The target is a DUF2141 domain-containing protein from Cytophagales.

Target sequence: MLILLSALSLFVSGEEPVKPPKKANLQIEIQNVRTMNGDVYIALFNVKNAFPEGKPMEGKKLEATDKSVQATFSVEPGDYAVAVYHDENGNGKMDKRMFGIPKEPYGFSNNFRPTMSAPKFSDCRFSVGDSGKLISIKLN

Starting nanobody, numbered sequentially along the chain: QVQLQESGGGLVQPGGSLRLSCAASGTIVSKIDMGWYRQAPGKERELVASINKKGTPLYAESVEGRFTISRDNVKNTLYLQMNSLKPEDTAMYYCRDLDSRSWGQGTQVTVSS

Folding the sequences together gives this model.
Amino acid sequence: MLILLSALSLFVSGEEPVKPPKKANLQIEIQNVRTMNGDVYIALFNVKNAFPEGKPMEGKKLEATDKSVQATFSVEPGDYAVAVYHDENGNGKMDKRMFGIPKEPYGFSNNFRPTMSAPKFSDCRFSVGDSGKLISIKLN
Amino acid sequence: QVQLQESGGGLVQPGGSLRLSCAASGTIVSKIDMGWYRQAPGKERELVASINKKGTPLYAESVEGRFTISRDNVKNTLYLQMNSLKPEDTAMYYCRDLDSRSWGQGTQVTVSS
Repeated sequence: MLILLSALSLFVSGEEPVKPPKKANLQIEIQNVRTMNGDVYIALFNVKNAFPEGKPMEGKKLEATDKSVQATFSVEPGDYAVAVYHDENGNGKMDKRMFGIPKEPYGFSNNFRPTMSAPKFSDCRFSVGDSGKLISIKLN
Repeated sequence: QVQLQESGGGLVQPGGSLRLSCAASGTIVSKIDMGWYRQAPGKERELVASINKKGTPLYAESVEGRFTISRDNVKNTLYLQMNSLKPEDTAMYYCRDLDSRSWGQGTQVTVSS
């Protein structure tokens, strides 16, 4: 009975450890927080997410404590889009308010202002490189 | 009580350089997240550079490659080195302790020929 040790050894030796994805810092500053009530919701999307209506890649909730608030995400280098909503009433309804006639403050990356329809990912797209990025989004 | 005092602003020609300083008291600059903001006439105050507790800097696209944020832990001071200045960089510049949300009083930078 002949044992093929070389094939088994190559299989074990040939398995490379999975390298962790390289992460970069994305800092997002939200400007023009007009009232110190409720929460600011930040929704981060990559190209695979249905922007802006679908489930985001990651979200953060910040207390509305100052005219300017900020959050940091740890992300792989790549293309992203951001939607922001200030829930002044604290009702937690983010998705519905991003598509209708807005009654509460909102913002998008690139400070894109939709006119007739919901923004597309391409309207709000920005890139994060290996060094990270800082962006600012002004609430209307 | 955190106190922040900016200095180093002034009038400079396009293409020139300035170094802003932010002396801190009531906190330790190496233990907090800090940033430089600017406010141009008629515009909102915007974050242009930040440095976290670990010393990792981030920059807004408008200043990347031209501005450098740094700190001196012995002097307890935050810096902004501004090179290749443009008229668009004209603003009041503020340092901020991002943990306490404390602001400095600002220093004026004016870039004009």

Every structure and every effect on binding described here comes from computation, not from experiment.

Would a candidate with the CDR2 substitutions P57R, L58S and Y59I be preferred over the starting nanobody, our first reference?

Result: No, the reference is predicted to bind far better. There, P57 grazes target S131, L58 packs against target N25 and G132, and Y59 shares a backbone hydrogen bond with target L134. The candidate cannot be placed reliably, perhaps partly because serine is too small to replace leucine's packing.

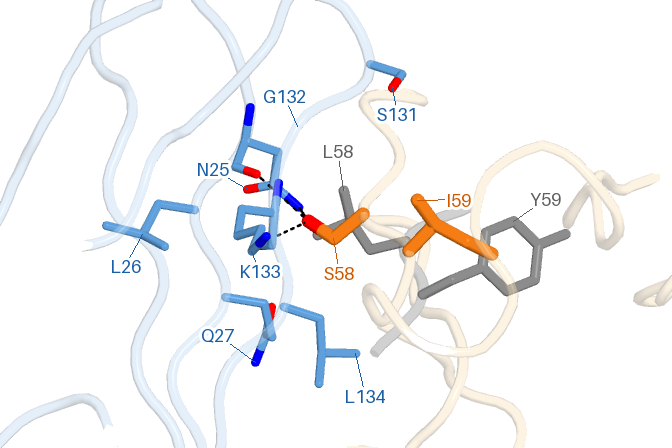
L58S and Y59I near target N25, G132 and L134, with old side chains gray, new ones orange and target residues blue. The close-ups each come from a single predicted structure, whose polar contacts are dashed; the text follows the consensus of the predictions, so the two can differ.

Compare a candidate carrying T56S, Y59N and R96Y with the reference: which should bind more tightly?

Result: The reference, by a large predicted margin. Its T56 only brushes target N25, but R96 in CDR3 forms a salt bridge with target D66 and a hydrogen bond to the target's S68 backbone. No dependable pose emerges for the candidate. Tyrosine cannot supply that salt bridge, though the other substitutions may also matter.

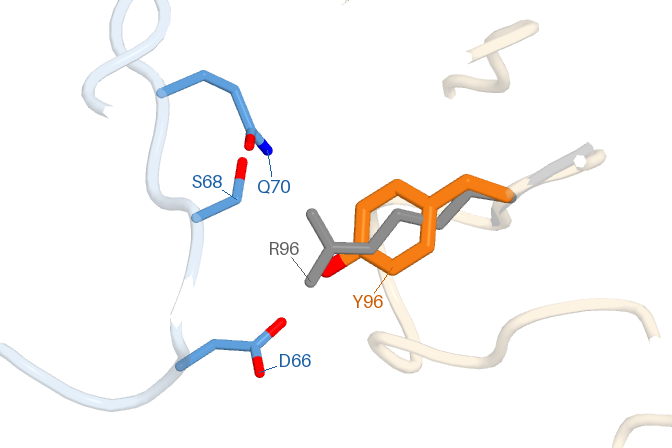
R96Y laid onto the earlier pose, beside target D66, S68 and Q70.

Could S50H, in CDR2, weaken the interaction with the target?

Result: Yes, it is predicted to weaken it. S50 hydrogen-bonds to target Q27, and with histidine the binding mode becomes uncertain. The ring may be too bulky where a small hydroxyl fits.

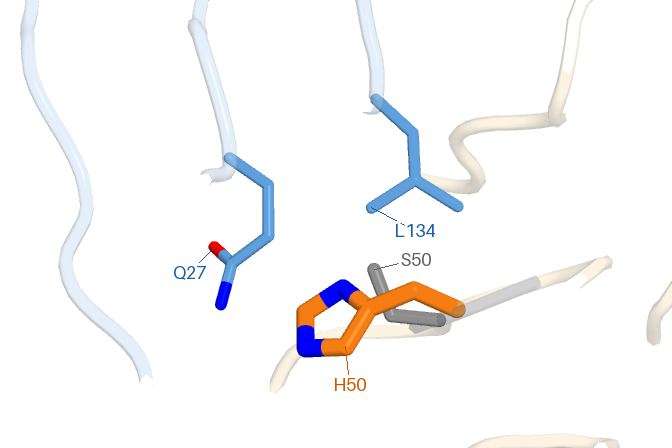
S50H beside target Q27 and L134.

Would I28D in CDR1, together with R101N in CDR3, be favored over the reference?

Result: Yes, this candidate is predicted to bind far better and becomes the reference. N101 keeps arginine's hydrogen bond to target T65, while position 28 has no lasting contact before or after. Elsewhere, binder L58 gains packing against target L134, and binder L98 against target Q70. The shorter asparagine may let the surfaces settle closer, but neither substitution can be credited alone.

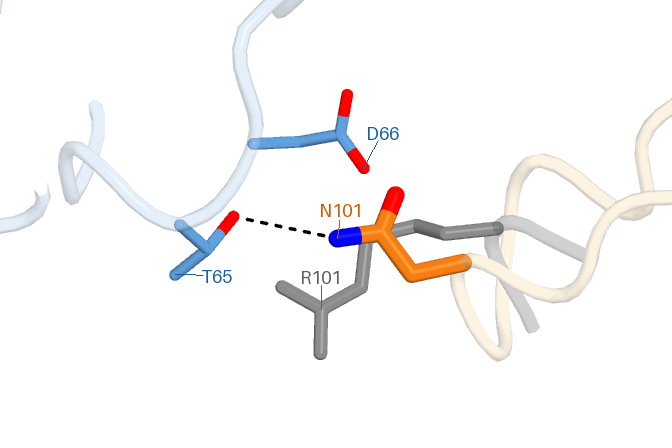
R101N beside target T65 and D66.

Which should hold the target more tightly, the reference or a candidate with R96L and N101V?

Result: The reference is strongly favored in the prediction. These nonpolar side chains cannot reproduce the bonds from R96 to target D66 and S68, or from N101 to target T65. The candidate finds no convincing pose, suggesting that this patch needs polar partners.

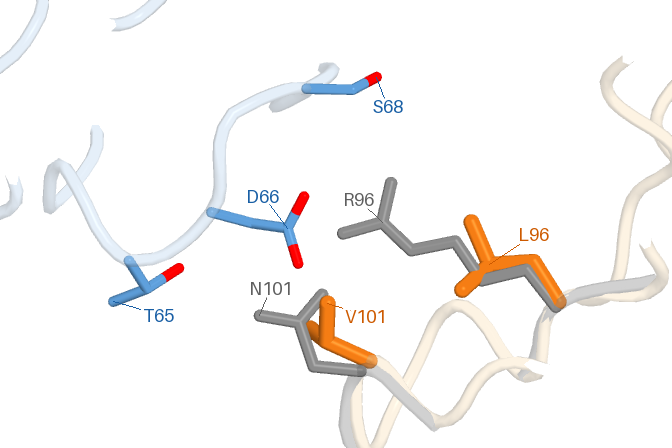
R96L and N101V laid onto the earlier pose, near target T65, D66 and S68.

Could R96K loosen the nanobody's hold?

Result: Yes, predicted binding falls sharply. Lysine keeps the positive charge, yet the complex becomes ill-defined. Arginine's longer reach and branched guanidinium group may be needed to engage target D66 and the S68 backbone together.

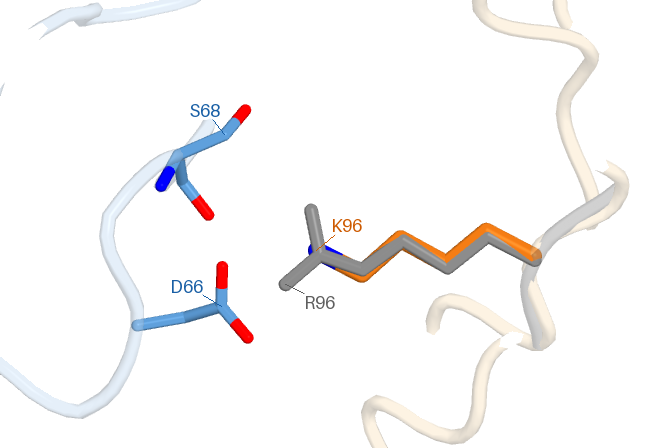
R96K laid onto the earlier pose, near target D66 and S68.

Would T56V, in CDR2, be preferred for engaging the target?

Result: No; predicted binding is about the same, so the reference stays. Threonine and the similarly shaped valine both just brush target N25, suggesting that the hydroxyl contributes little. New packing between binder E44 and target Q31 brings no evident advantage.

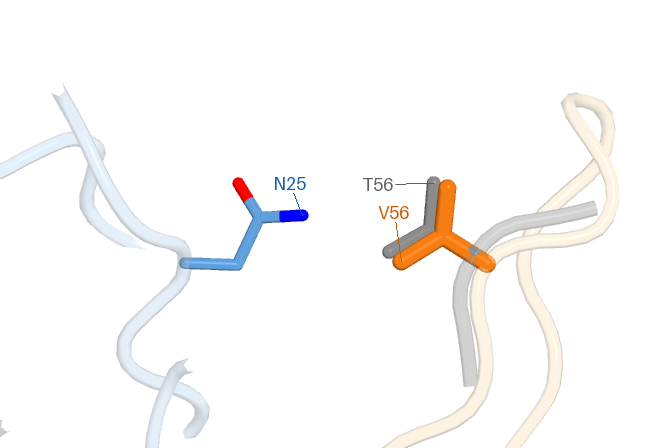
T56V beside target N25.

Compare the CDR2 candidate N52L with the reference: which should bind more tightly?

Result: The candidate has better predicted binding, and L52 is carried forward. Asparagine only grazes target N25, whereas leucine packs against it. Even a polar target residue offers surface that a nonpolar side chain can cover, which plausibly explains the gain.

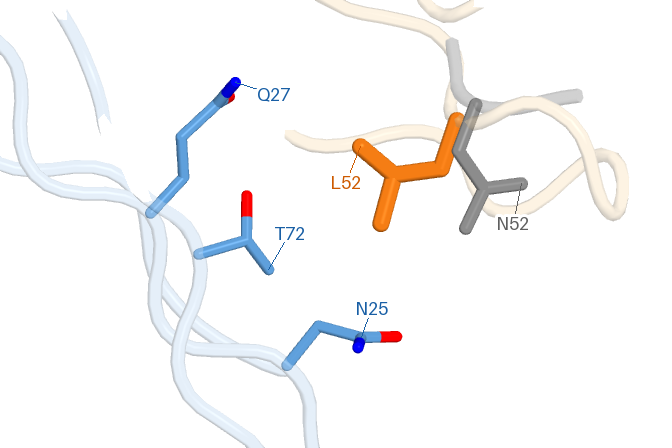
N52L near target N25, Q27 and T72.

Might S50L weaken the interaction?

Result: Yes, predicted binding is much weaker. Leucine has no hydroxyl to continue serine's hydrogen bond with target Q27, and no trustworthy pose results. As with histidine, added bulk may also interfere.

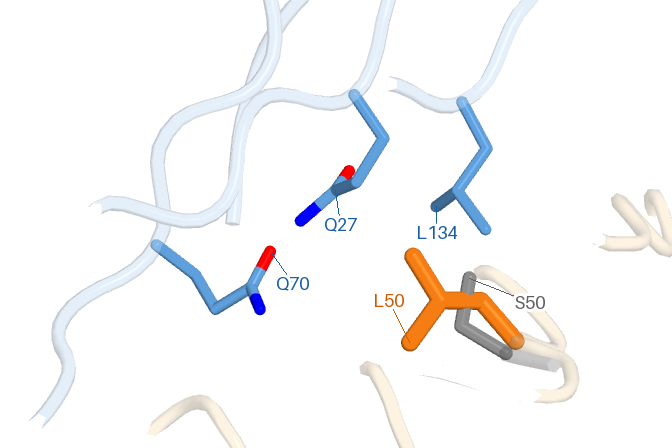
S50L near target Q27, Q70 and L134.

Would L52M with R96A engage the target better than the reference does?

Result: No, it is predicted to bind far worse. Leucine's packing against target N25 gives way to glancing methionine contacts with target N25, Q27 and T72. A96 loses all of arginine's contacts with target D66, S68 and Q70. Binder R45 picks up a salt bridge to target D66, apparently too little to compensate.

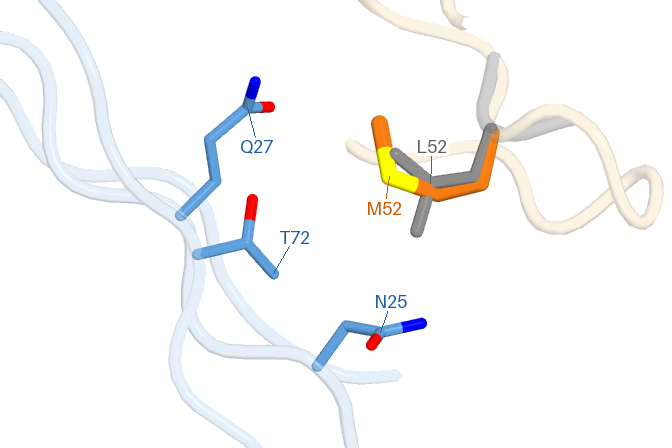
L52M near target N25, Q27 and T72, with the old binder laid onto the new pose.

Between L58W and the reference, which should be the tighter binder?

Result: The reference, by a wide computed margin. L58 nestles against target N25, Q27, G132 and L134, whereas the tryptophan candidate has no clear placement. Both side chains are hydrophobic, so size or shape is the likely problem.

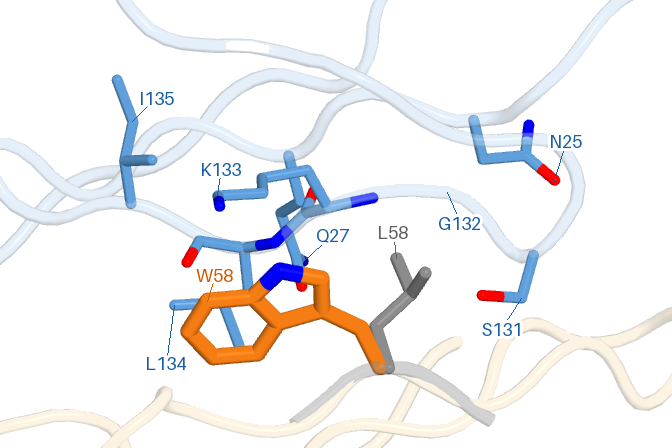
L58W laid onto the earlier pose, among target N25, Q27, G132 and L134.

Could T56G, L58R and R96Q together weaken binding?

Result: Yes, a large loss is predicted, and the pose is uncertain. Glycine gives up only a light touch on target N25. However, arginine brings charge into leucine's packing site, and neutral glutamine cannot form a salt bridge with target D66. Their separate effects cannot be untangled here.

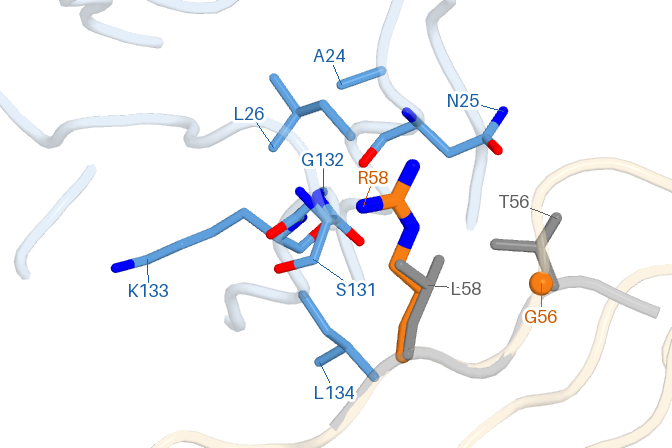
L58R and T56G laid onto the earlier pose, near target N25, G132 and L134.

Would S50D be preferred over the reference?

Result: No, the reference is expected to bind far better. Serine's hydrogen bond to target Q27 gives way to an unresolved binding mode. Aspartate is polar but also larger and charged, so polarity alone seems insufficient.

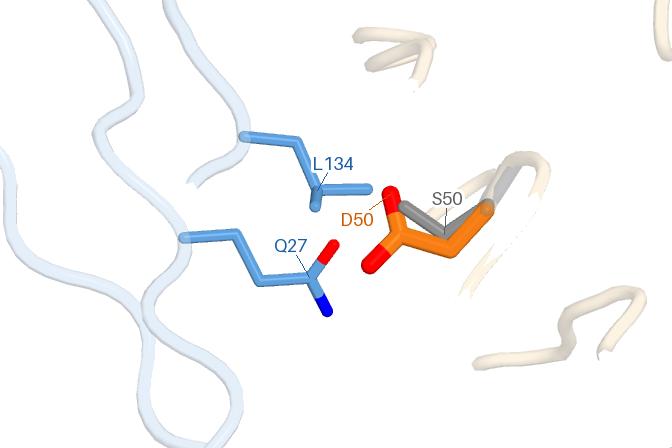
S50D laid onto the earlier pose, near target Q27 and L134.

Set L52N with T56I against the reference: which should bind more tightly?

Result: The reference is far ahead in predicted binding. In the candidate, N52 still packs against target N25 and adds a hydrogen bond to target S74. Position 56 goes from brushing target N25 to packing along K23, A24 and N25, with a backbone hydrogen bond to the last.

The pose also shifts. Binder D33 and Y37 gain hydrogen bonds to target T72 and Q27, respectively, but binder E44 loses its packing against target K138, and binder L47 its packing and backbone bond with target E29. These framework contacts may be worth more than everything gained.

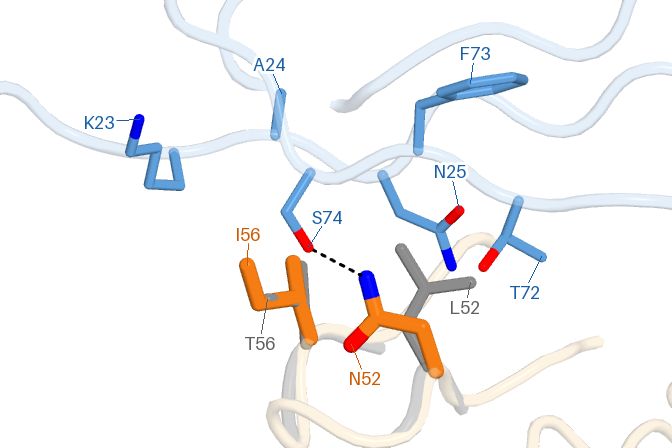
L52N and T56I near target K23, A24, N25 and S74, with the old binder laid onto the new pose.

Could I32H, T56V and L98M together weaken the interaction?

Result: Unlikely; they are predicted to strengthen it, and all three enter the reference. Position 32 in CDR1 still makes no stable contact, V56 brushes target N25 as threonine does, and M98 in CDR3 takes over leucine's packing against target Q70. Binder L58 loses its packing with target Q27. These contacts do not explain the gain.

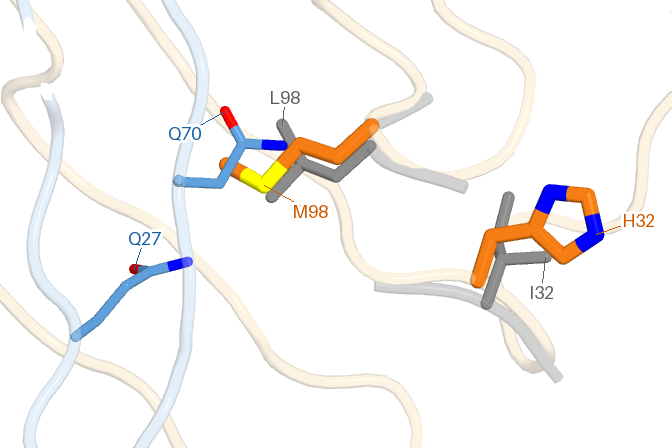
L98M and I32H, shown with target Q27 and Q70.

Would the CDR2 combination S50L, K54W and Y59S be favored over the reference?

Result: No, predicted binding is far poorer, with no reliable pose. In the reference, S50 and K54 hydrogen-bond to target Q27 and N25, respectively, while Y59 only skims target L134. S50L is damaging by itself, so this says little about the other two substitutions.

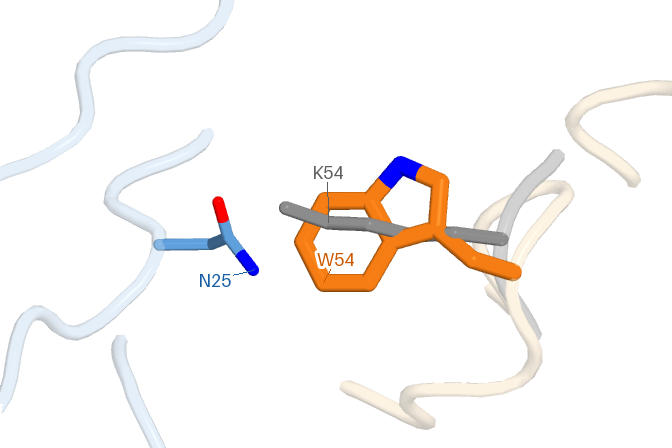
K54W beside target N25.

Compare L58P plus Y59W with the reference: which should bind more tightly?

Result: The prediction heavily favors the reference, where L58 rests against target N25, G132 and L134, and Y59 lightly meets target L134. The candidate cannot be positioned with confidence. Proline may distort the backbone and sacrifice packing, and tryptophan's bulk could contribute too.

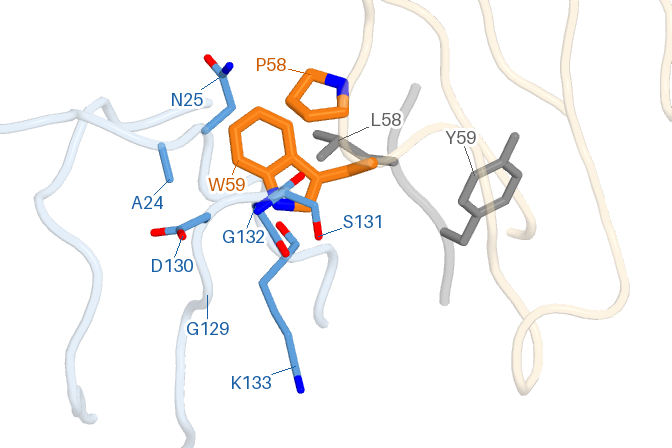
L58P and Y59W laid onto the earlier pose, near target N25, S131 and G132.

The best design overall carries I28D, I32H, N52L, T56V, L98M and R101N. It has a confidently modelled interface and is predicted to bind far better than the starting nanobody.

Final sequence: QVQLQESGGGLVQPGGSLRLSCAASGTDVSKHDMGWYRQAPGKERELVASILKKGVPLYAESVEGRFTISRDNVKNTLYLQMNSLKPEDTAMYYCRDMDSNSWGQGTQVTVSS

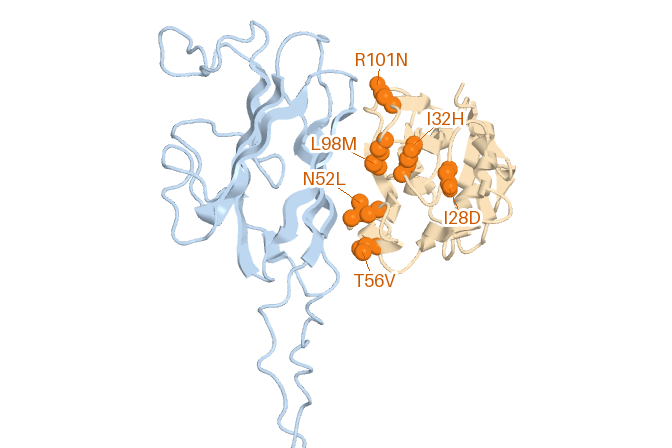
The final complex, with the target pale blue, the binder pale orange and side chains that differ from the start as orange spheres.

Against this target, the predictions favor a polar CDR3 facing the T65 and D66 loop. Binder R96 links target D66, S68 and Q70, and every candidate replacing it fares far worse, even with lysine. Binder N101 hydrogen-bonds to target T65 and D66, and binder M98 packs against target Q70, although neither substitution is tested alone.

In CDR2, the predictions favor a small serine at 50 to bond with target Q27, leucine at 52 to cover target N25, and leucine at 58 to fit against target N25, G132 and L134. Binder K54 adds a hydrogen bond to target N25, while position 56 accepts threonine or valine. The framework contributes too: binder Y37 bonds to target Q70, W103 bonds to target D66, E44 packs against target N32 and K138, and L47 engages target E29 and L134.

The predictions discourage bulk or charge at binder position 50, tryptophan at 58, giving up R96, and new CDR2 contacts that come at the expense of the framework's hold on the target.